# Designing a nanobody against a blue light sensor protein

The target is a blue light sensor protein from Sphingobacteriaceae.

Target sequence: MYNLIYISTATNLFTEYELMDLLDASRANNLKHNVTGMLLYAEGTFIQVLEGDLEQVNKVLAKIANDRRHKNIIELASGPVEKRNFPDWSMGFASVNADILKEFEGYVNPVDKDFIKTNNTNAAVVMLKSFAENNKLN

Starting nanobody: QVQLVESGGGLVQPGGSLRLSCAASGFTFSDYIMTWVRQAPGKGPEWIAVILPNGYIIRTDSTKGRFTISRDNAKNTLYLQMTSLKPEDTALYYCAKLEPGGSPLKYRGPGTQVTVSS

Folding the sequences together gives this model.
């Protein structure tokens, strides 16, 4: 079991429609590869943890790297893990419509203090929580 | 030719504070993600915090909020404000420029020593 965390910059700010489309497409693709994780978006910045088999994580990351909707992809940390920290792949972003969006599979409201439930000793988990805390997601 | 030069380290008593600076040249500082890393004797490097060009911060952290990363893009300078210092914070502290494509710590400075002792 392998995880990694990366950060990137959207080429253009995403609308809420575009974020929901990305959520649906990413869940479908990552399920095919048995890759889990969490993606957060705030004001043109993406940060994501990917978890799974090393080869499948690398295949998903290669698709992500070729996506022209973002650029400047930087891997912050990676390594082996004993278990998945985000077994139901999900996506978080702030929305005035968050109560409605909670009905869609895979959406998490980052203003909820416990939206990341896992133990925070893993570097990727700590970085993801820090992003949410320091960038007005909660 | 990327150049990063750290300063502001030194000997400090437990509970004290230090502000580290990193002067950057040879690249467009305001375009890049910057980071502080520390390395204690006999240990591997430990990431402290990352700051994006727009000021967004990611902490990795064992310092439990005692350290604050910041940047001044007009002065091409990265900062680390350290407070409530403890003996276990003793390390060589260096700044680094992160590159697209995921190669961490490729461009870093020589570091500044922080020693926390009575």
């Amino acid at each position: 079991m392998y995880n990694l965390i990366y950060i990137s910059t959207a080429t253009n700010l995403f609308t809420e429609y575009e974020l929901m489309d990305l959520l649906d497409a990413s869940r479908a693709n990552n399920l095919k590869h048995n890759v889990t994780g969490m993606l957060l978006y705030a004001e043109g910045t993406f940060i994501q943890v990917l978890e799974g088999d090393l080869e499948q994580v690398n295949k998903v990351l290669a698709k992500i790297a070729n996506d022209r909707r973002h650029k400047n992809i930087i891997e912050l940390a990676s390594g082996p893990v004993e278990k998945r920290n985000f077994p139901d792949w999900s996506m978080g972003f702030a929305s005035v419509n968050a109560d409605i969006l909670k009905e869609f599979e895979g959406y998490v409201n980052p203003v909820d203090k416990d939206f990341i439930k896992t133990n925070n000793t893993n570097a990727a988990v700590v970085m993801l929580k820090s992003f949410a805390e320091n960038n007005k997601l909660n | 030719q990327v150049q990063l030069v750290e300063s502001g380290g030194g000997l400090v008593q437990p509970g004290g504070s230090l502000r580290l600076s990193c002067a950057a040249s040879g690249f467009t500082f305001s375009d890049y993600i910057m980071t502080w890393v520390r390395q204690a004797p006999g240990k591997g490097p430990e990431w402290i915090a990352v700051i994006l060009p727009n000021g967004y911060i990611i902490r990795t952290d064992s310092t439990k909020g005692r350290f604050t990363i910041s940047r001044d893009n007009a002065k091409n300078t990265l900062y680390l404000q350290m407070t409530s210092l403890k003996p276990e914070d003793t390390a060589l502290y260096y700044c680094a420029k992160l590159e697209p494509g995921g190669s961490p710590l490729k461009y870093r400075g020589p570091g500044t020593q922080v020693t926390v002792s009575s």

The site on the target spans strand residues including Ile7, Thr9, Thr45, Ile74 and Leu76, a helical stretch from Val126 to Asn135, and loops carrying Glu43 and Asn72. Numbering is sequential along each chain, with no antibody scheme applied.

Nothing here is measured: all structures and effects on binding are a model's predictions. Each mutant is compared with the reference, the best design so far. The first reference is the starting nanobody, which the model cannot place reliably on the target.

## Mutant 1

Leu52→Trp and Arg59→Asn alter the binder's CDR2, where neither original residue has defined contacts. The predicted effect is negative. Placement stays uncertain, so contacts offer no explanation.

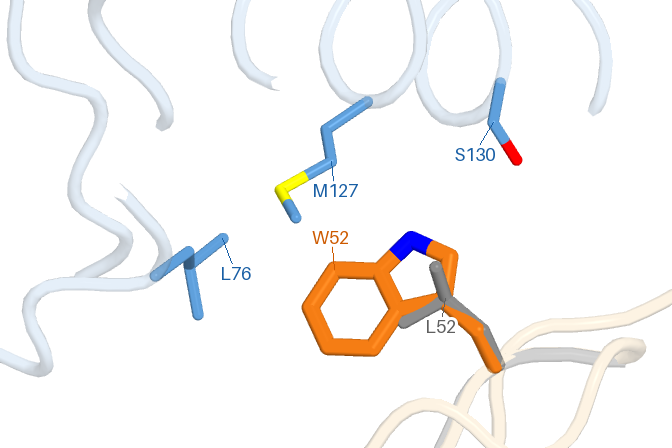
Leu52→Trp overlaid near target Leu76, Met127 and Ser130, with the old side chain gray, the new one orange and target residues blue. Dashes in these pictures mark polar contacts in a single prediction; only those that persist from model to model count as bonds in the text.

## Mutant 2

Ile58→Leu in CDR2 accompanies Gly101→Ser in CDR3, again with no established contacts to start from. By the model, this mutant is less likely to bind. It too lacks a dependable pose.

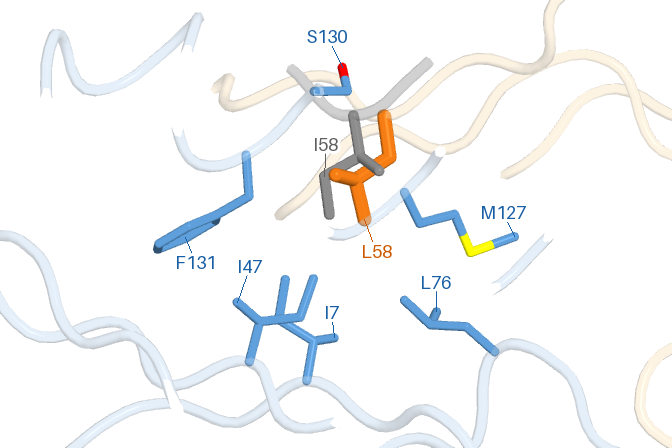
Ile58→Leu beside target Ile47, Leu76, Met127 and Phe131.

## Mutant 3

Ile58→Val trims one carbon from a residue whose partners are still undefined. The predicted effect is positive, and this becomes the reference. A clear pose emerges, with Val58 against target Ile47, Leu76, Met127 and Phe131. This hydrophobic patch between strands and helix may accommodate valine more easily than isoleucine.

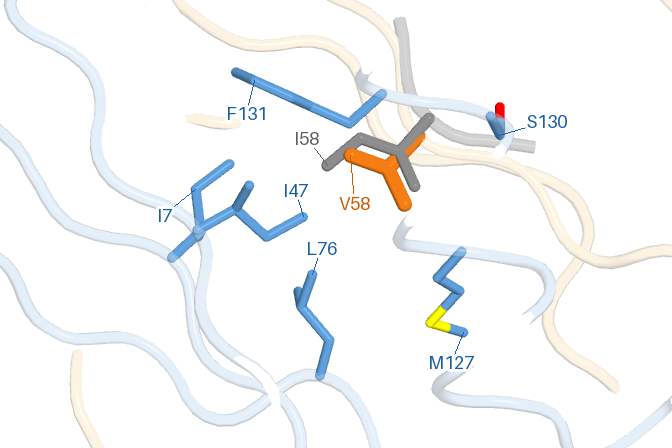
Ile58→Val with target Ile47, Leu76, Met127 and Phe131.

## Mutant 4

CDR2 receives Asn54→Arg, Tyr56→Asp and Arg59→Glu. Asn54 grazes target Glu43 and Thr45, and Arg59 makes a backbone hydrogen bond to target Ser130. Tyr56 lies against target Ala42, Thr45, Phe131 and Asn135 and hydrogen-bonds to Glu43. The predicted effect is strongly negative. The pose becomes uncertain, perhaps partly because an acid replaces a well-packed ring beside the acidic Glu43.

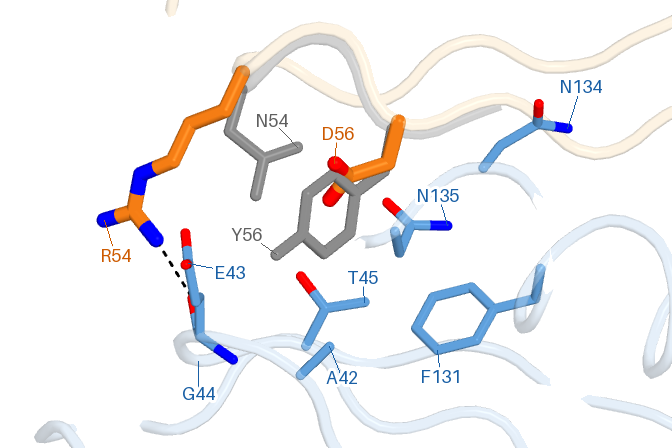
Tyr56→Asp and Asn54→Arg near target Glu43, Thr45 and Phe131.

## Mutant 5

Ile57→Lys changes a CDR2 residue that lightly touches target Ser130, Phe131, Asn134 and Asn135. The model makes binding less likely and gives no reliable placement. A branched hydrocarbon may suit the helix surface better than a flexible, charged chain.

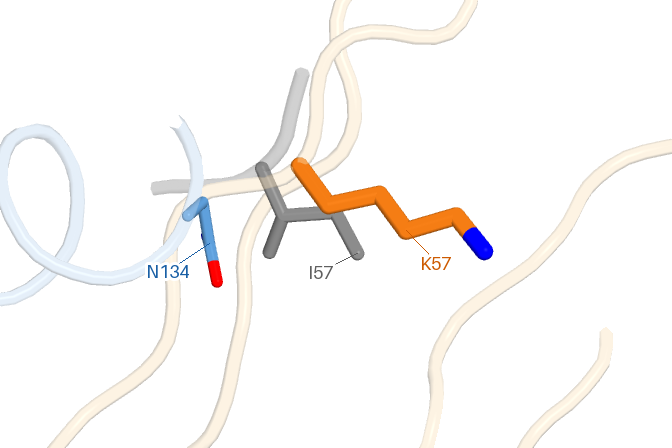
Ile57→Lys beside target Asn134.

## Mutant 6

Tyr56→Arg, Arg59→Met and Gly101→Trp replace the packed ring, the residue bonded to target Ser130, and a glycine that brushes target Ile73. Binding is much less likely, by the model. No trustworthy pose remains; lost ring packing or added CDR3 bulk could each contribute.

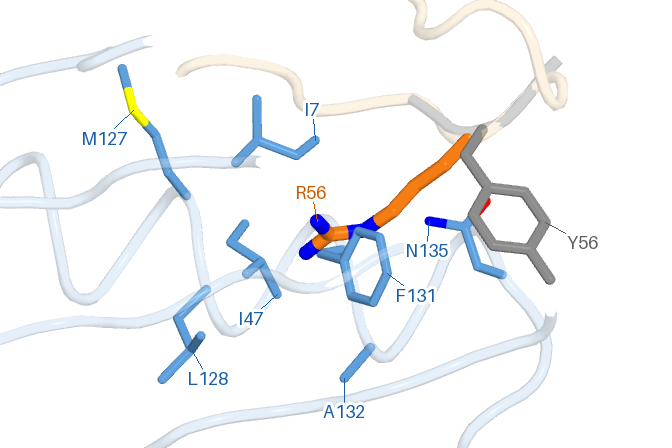
Tyr56→Arg, overlaid on the reference pose, with target Met127, Phe131 and Asn135.

## Mutant 7

Tyr56→Thr, Ile57→Pro and Arg59→Lys all alter residues touching the target helix. The model predicts a large negative effect and cannot settle on a pose. Threonine probably covers less surface than tyrosine, and proline may distort the backbone.

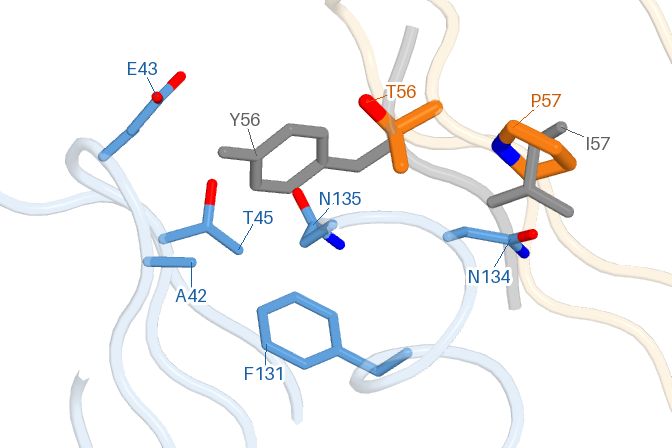
Tyr56→Thr and Ile57→Pro near target Thr45, Phe131 and Asn134.

## Mutant 8

Tyr56→Phe removes the hydroxyl from the residue bonded to target Glu43, while Ile57→Pro replaces a light helix contact. Together they have a strongly negative predicted effect, leaving placement unresolved. Proline restricts the backbone and lacks an amide hydrogen, which makes it a suspect, but this pair cannot apportion the loss.

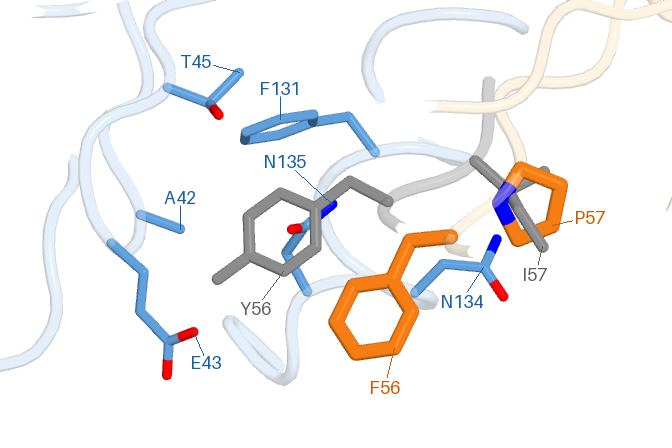
Tyr56→Phe and Ile57→Pro near target Glu43, Phe131 and Asn135.

## Mutant 9

Gly101→Asp adds a charged side chain where CDR3 only skims target Ile73. The mutant is far less likely to bind, by the model, and has no dependable pose. So slight a contact does not explain this; the loop may need glycine's flexibility.

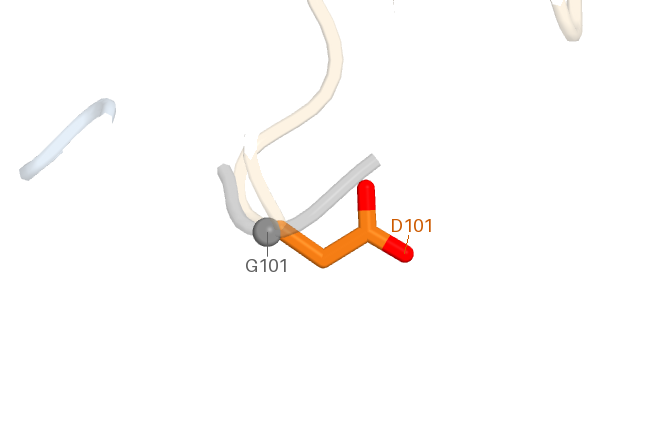
Gly101→Asp on the reference pose, with no target residue close enough to draw.

## Mutant 10

Val58→Gln changes the residue nestled among target Ile47, Leu76, Met127 and Phe131. The predicted effect is large and negative. The pose loses definition, plausibly because a longer, polar side chain finds few hydrogen-bond partners in this patch.

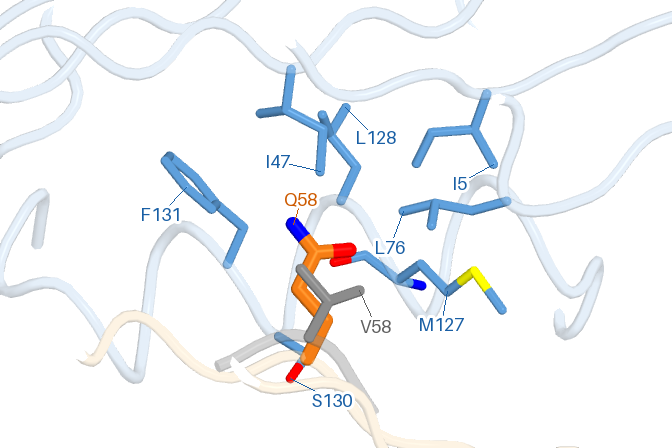
Val58→Gln on the reference pose, among target Ile47, Leu76, Met127 and Phe131.

## Mutant 11

Ile33→Arg replaces a CDR1 contact with target Ile74, while Tyr56→Gln and Val58→Trp replace residues resting on target Phe131. Modelled binding becomes much less likely, with no secure placement. Charge at 33, ring loss at 56 and crowding at 58 are all possible causes.

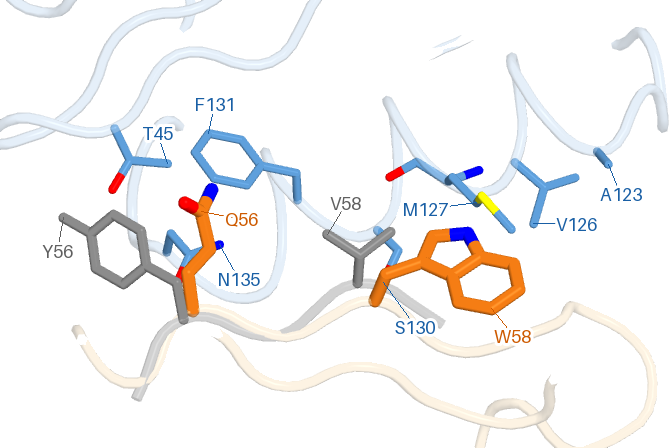
Val58→Trp and Tyr56→Gln on the reference pose, near target Thr45, Met127 and Phe131.

## Mutant 12

Leu52→Phe, Pro53→Gly and Ile57→Arg come together in CDR2. Leu52 sits against target Ile7 and Thr45, Pro53 has no persistent contact, and Ile57 grazes the helix. The predicted effect is sharply negative. Without a reliable pose, extra bulk, a looser loop and new charge cannot be told apart as explanations.

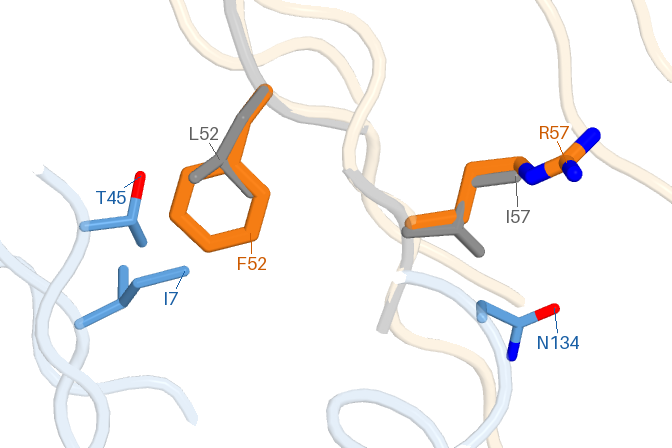
Leu52→Phe and Ile57→Arg on the reference pose, with target Ile7, Thr45 and Asn134.

## Mutant 13

Asp31→Gly and Ile33→Tyr in CDR1 join Arg59→Phe. Asp31 has no lasting contact, Ile33 touches target Ile74, and Arg59 has its backbone bond to target Ser130. By the model, this mutant is far more likely to bind, and all three substitutions enter the reference.

Tyr33 packs against target Ile7, Asn72 and Ile74, and hydrogen-bonds to Thr9 and to the backbones of Thr9 and Asn72. Gly31 makes no steady contact, and Phe59 keeps the backbone bond. Binder Tyr56 trades its bond to target Glu43 for one to the backbone of target Lys136. The Tyr33 contacts could explain the gain, though this mutant does not isolate them.

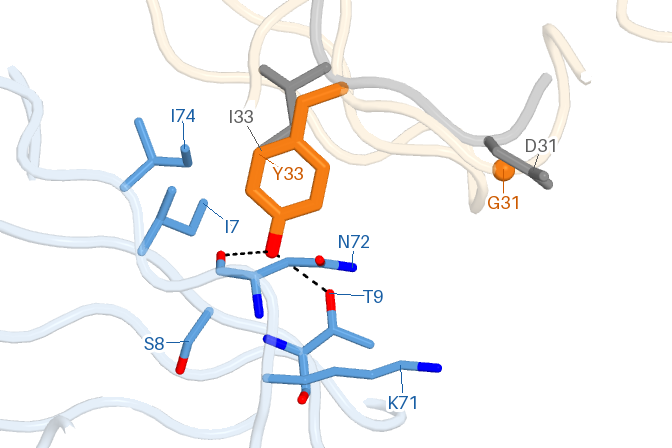
Ile33→Tyr and Asp31→Gly with target Ile7, Thr9, Asn72 and Ile74.

## Mutant 14

Tyr33→Val and, in CDR3, Leu98→Thr shrink two residues that lean on target Ile74. A strongly negative effect is predicted, and placement turns uncertain. Valine cannot reproduce tyrosine's side-chain hydrogen bonds, and both substitutions probably reduce hydrophobic cover.

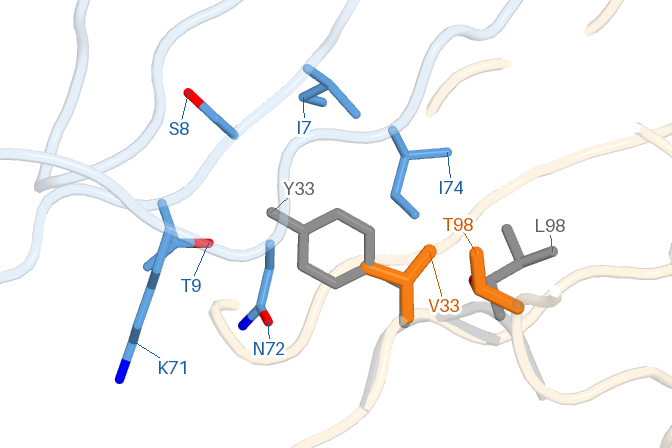
Tyr33→Val and Leu98→Thr on the reference pose, near target Thr9, Asn72 and Ile74.

## Mutant 15

Tyr33→Leu and Tyr56→Glu replace two packed, hydrogen-bonding rings, and Pro100→Tyr changes a CDR3 residue resting on target Asn72 and Ile74. The model finds binding far less likely and offers no firm pose. Losing both rings is a plausible cause, although CDR3 may also change shape.

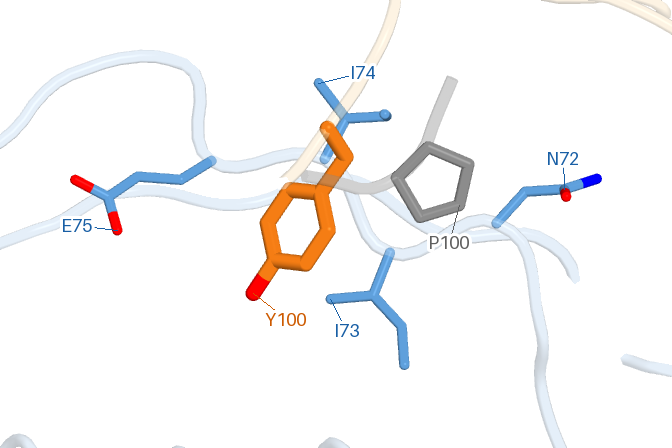
Pro100→Tyr on the reference pose, beside target Asn72, Ile73, Ile74 and Glu75.

## Mutant 16

Gly31→Asp restores the starting residue at a position without steady contacts. Tyr56→Phe alters the ring that touches target Ala42, Glu43, Thr45, Phe131 and Asn135 and bonds to the Lys136 backbone. The predicted effect is positive, making this the reference.

Phe56 retains the packing without the hydrogen bond, and Asp31 just reaches target Asn72. Either substitution could supply the gain. The hydroxyl appears dispensable here, which adds to the suspicion on proline in mutant 8.

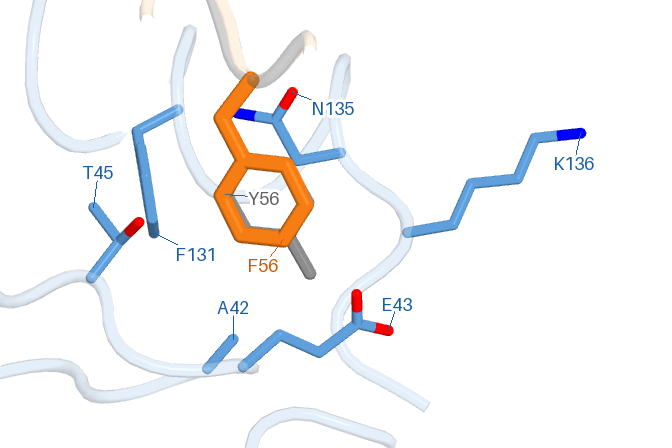
Tyr56→Phe with target Ala42, Glu43, Thr45, Phe131, Asn135 and Lys136.

## Mutant 17

Ile33→Tyr is reversed: Tyr33→Ile alone replaces the residue engaging target Ile7, Thr9, Asn72 and Ile74. Binding is less likely, by the model, so the reference stands. Ile33 keeps only the Ile74 contact, and binder Val58 loses touch with target Leu76. This isolates a benefit from tyrosine, probably its broader packing and hydrogen bonds.

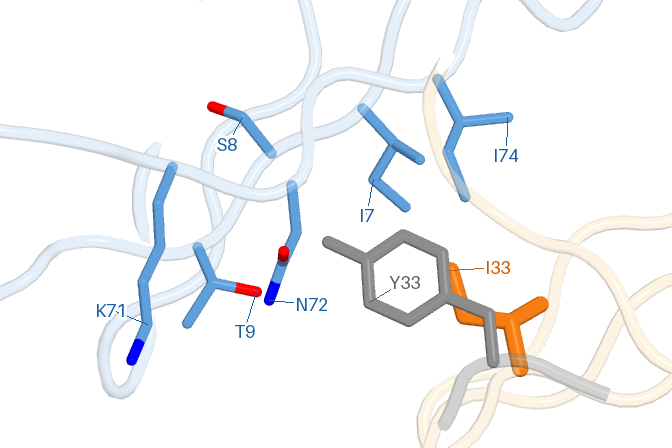
Tyr33→Ile beside target Ile7, Thr9, Asn72 and Ile74.

## The final design

Mutant 16 is the best overall, carrying Ile33→Tyr, Tyr56→Phe, Ile58→Val and Arg59→Phe. By the model, it is far more likely to bind than the starting nanobody, and its interface is confidently predicted.

Final sequence: QVQLVESGGGLVQPGGSLRLSCAASGFTFSDYYMTWVRQAPGKGPEWIAVILPNGFIVFTDSTKGRFTISRDNAKNTLYLQMTSLKPEDTALYYCAKLEPGGSPLKYRGPGTQVTVSS

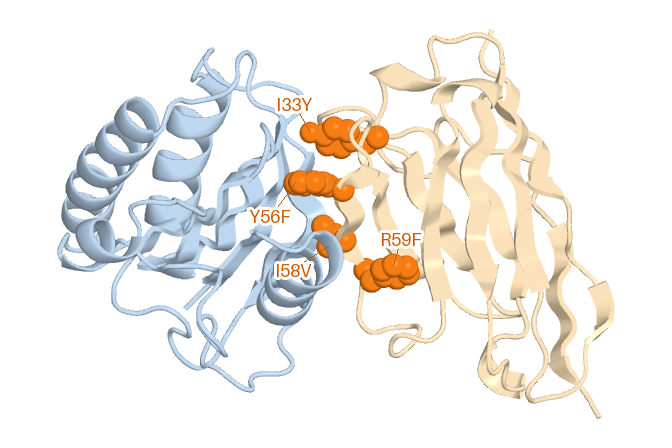
The final complex, with the target pale blue, the binder pale orange and side chains that differ from the start as orange spheres.

## What this target wants

The predictions favor tyrosine at binder position 33, packing on the strands while hydrogen-bonding to target Thr9 and Asn72. They favor an aromatic ring at 56, against target Thr45 and Phe131, and a small hydrophobic valine at 58, against target Leu76, Met127 and Phe131.

Around these, binder Leu52 covers target Ile7 and Thr45, and binder Leu98 and Pro100 cover target Ile74. Binder Ile57 and Phe59 make backbone hydrogen bonds to the helix, although no mutant isolates a side-chain preference at 59. Framework Trp47, Thr60 and Asp61 add packing.

Single substitutions argue against isoleucine at 33, lysine at 57, glutamine at 58 and aspartate at 101. More tentatively, because the evidence comes from combinations, the predictions also disfavor non-aromatic residues at 56, proline at 57 and a bulky ring at 58.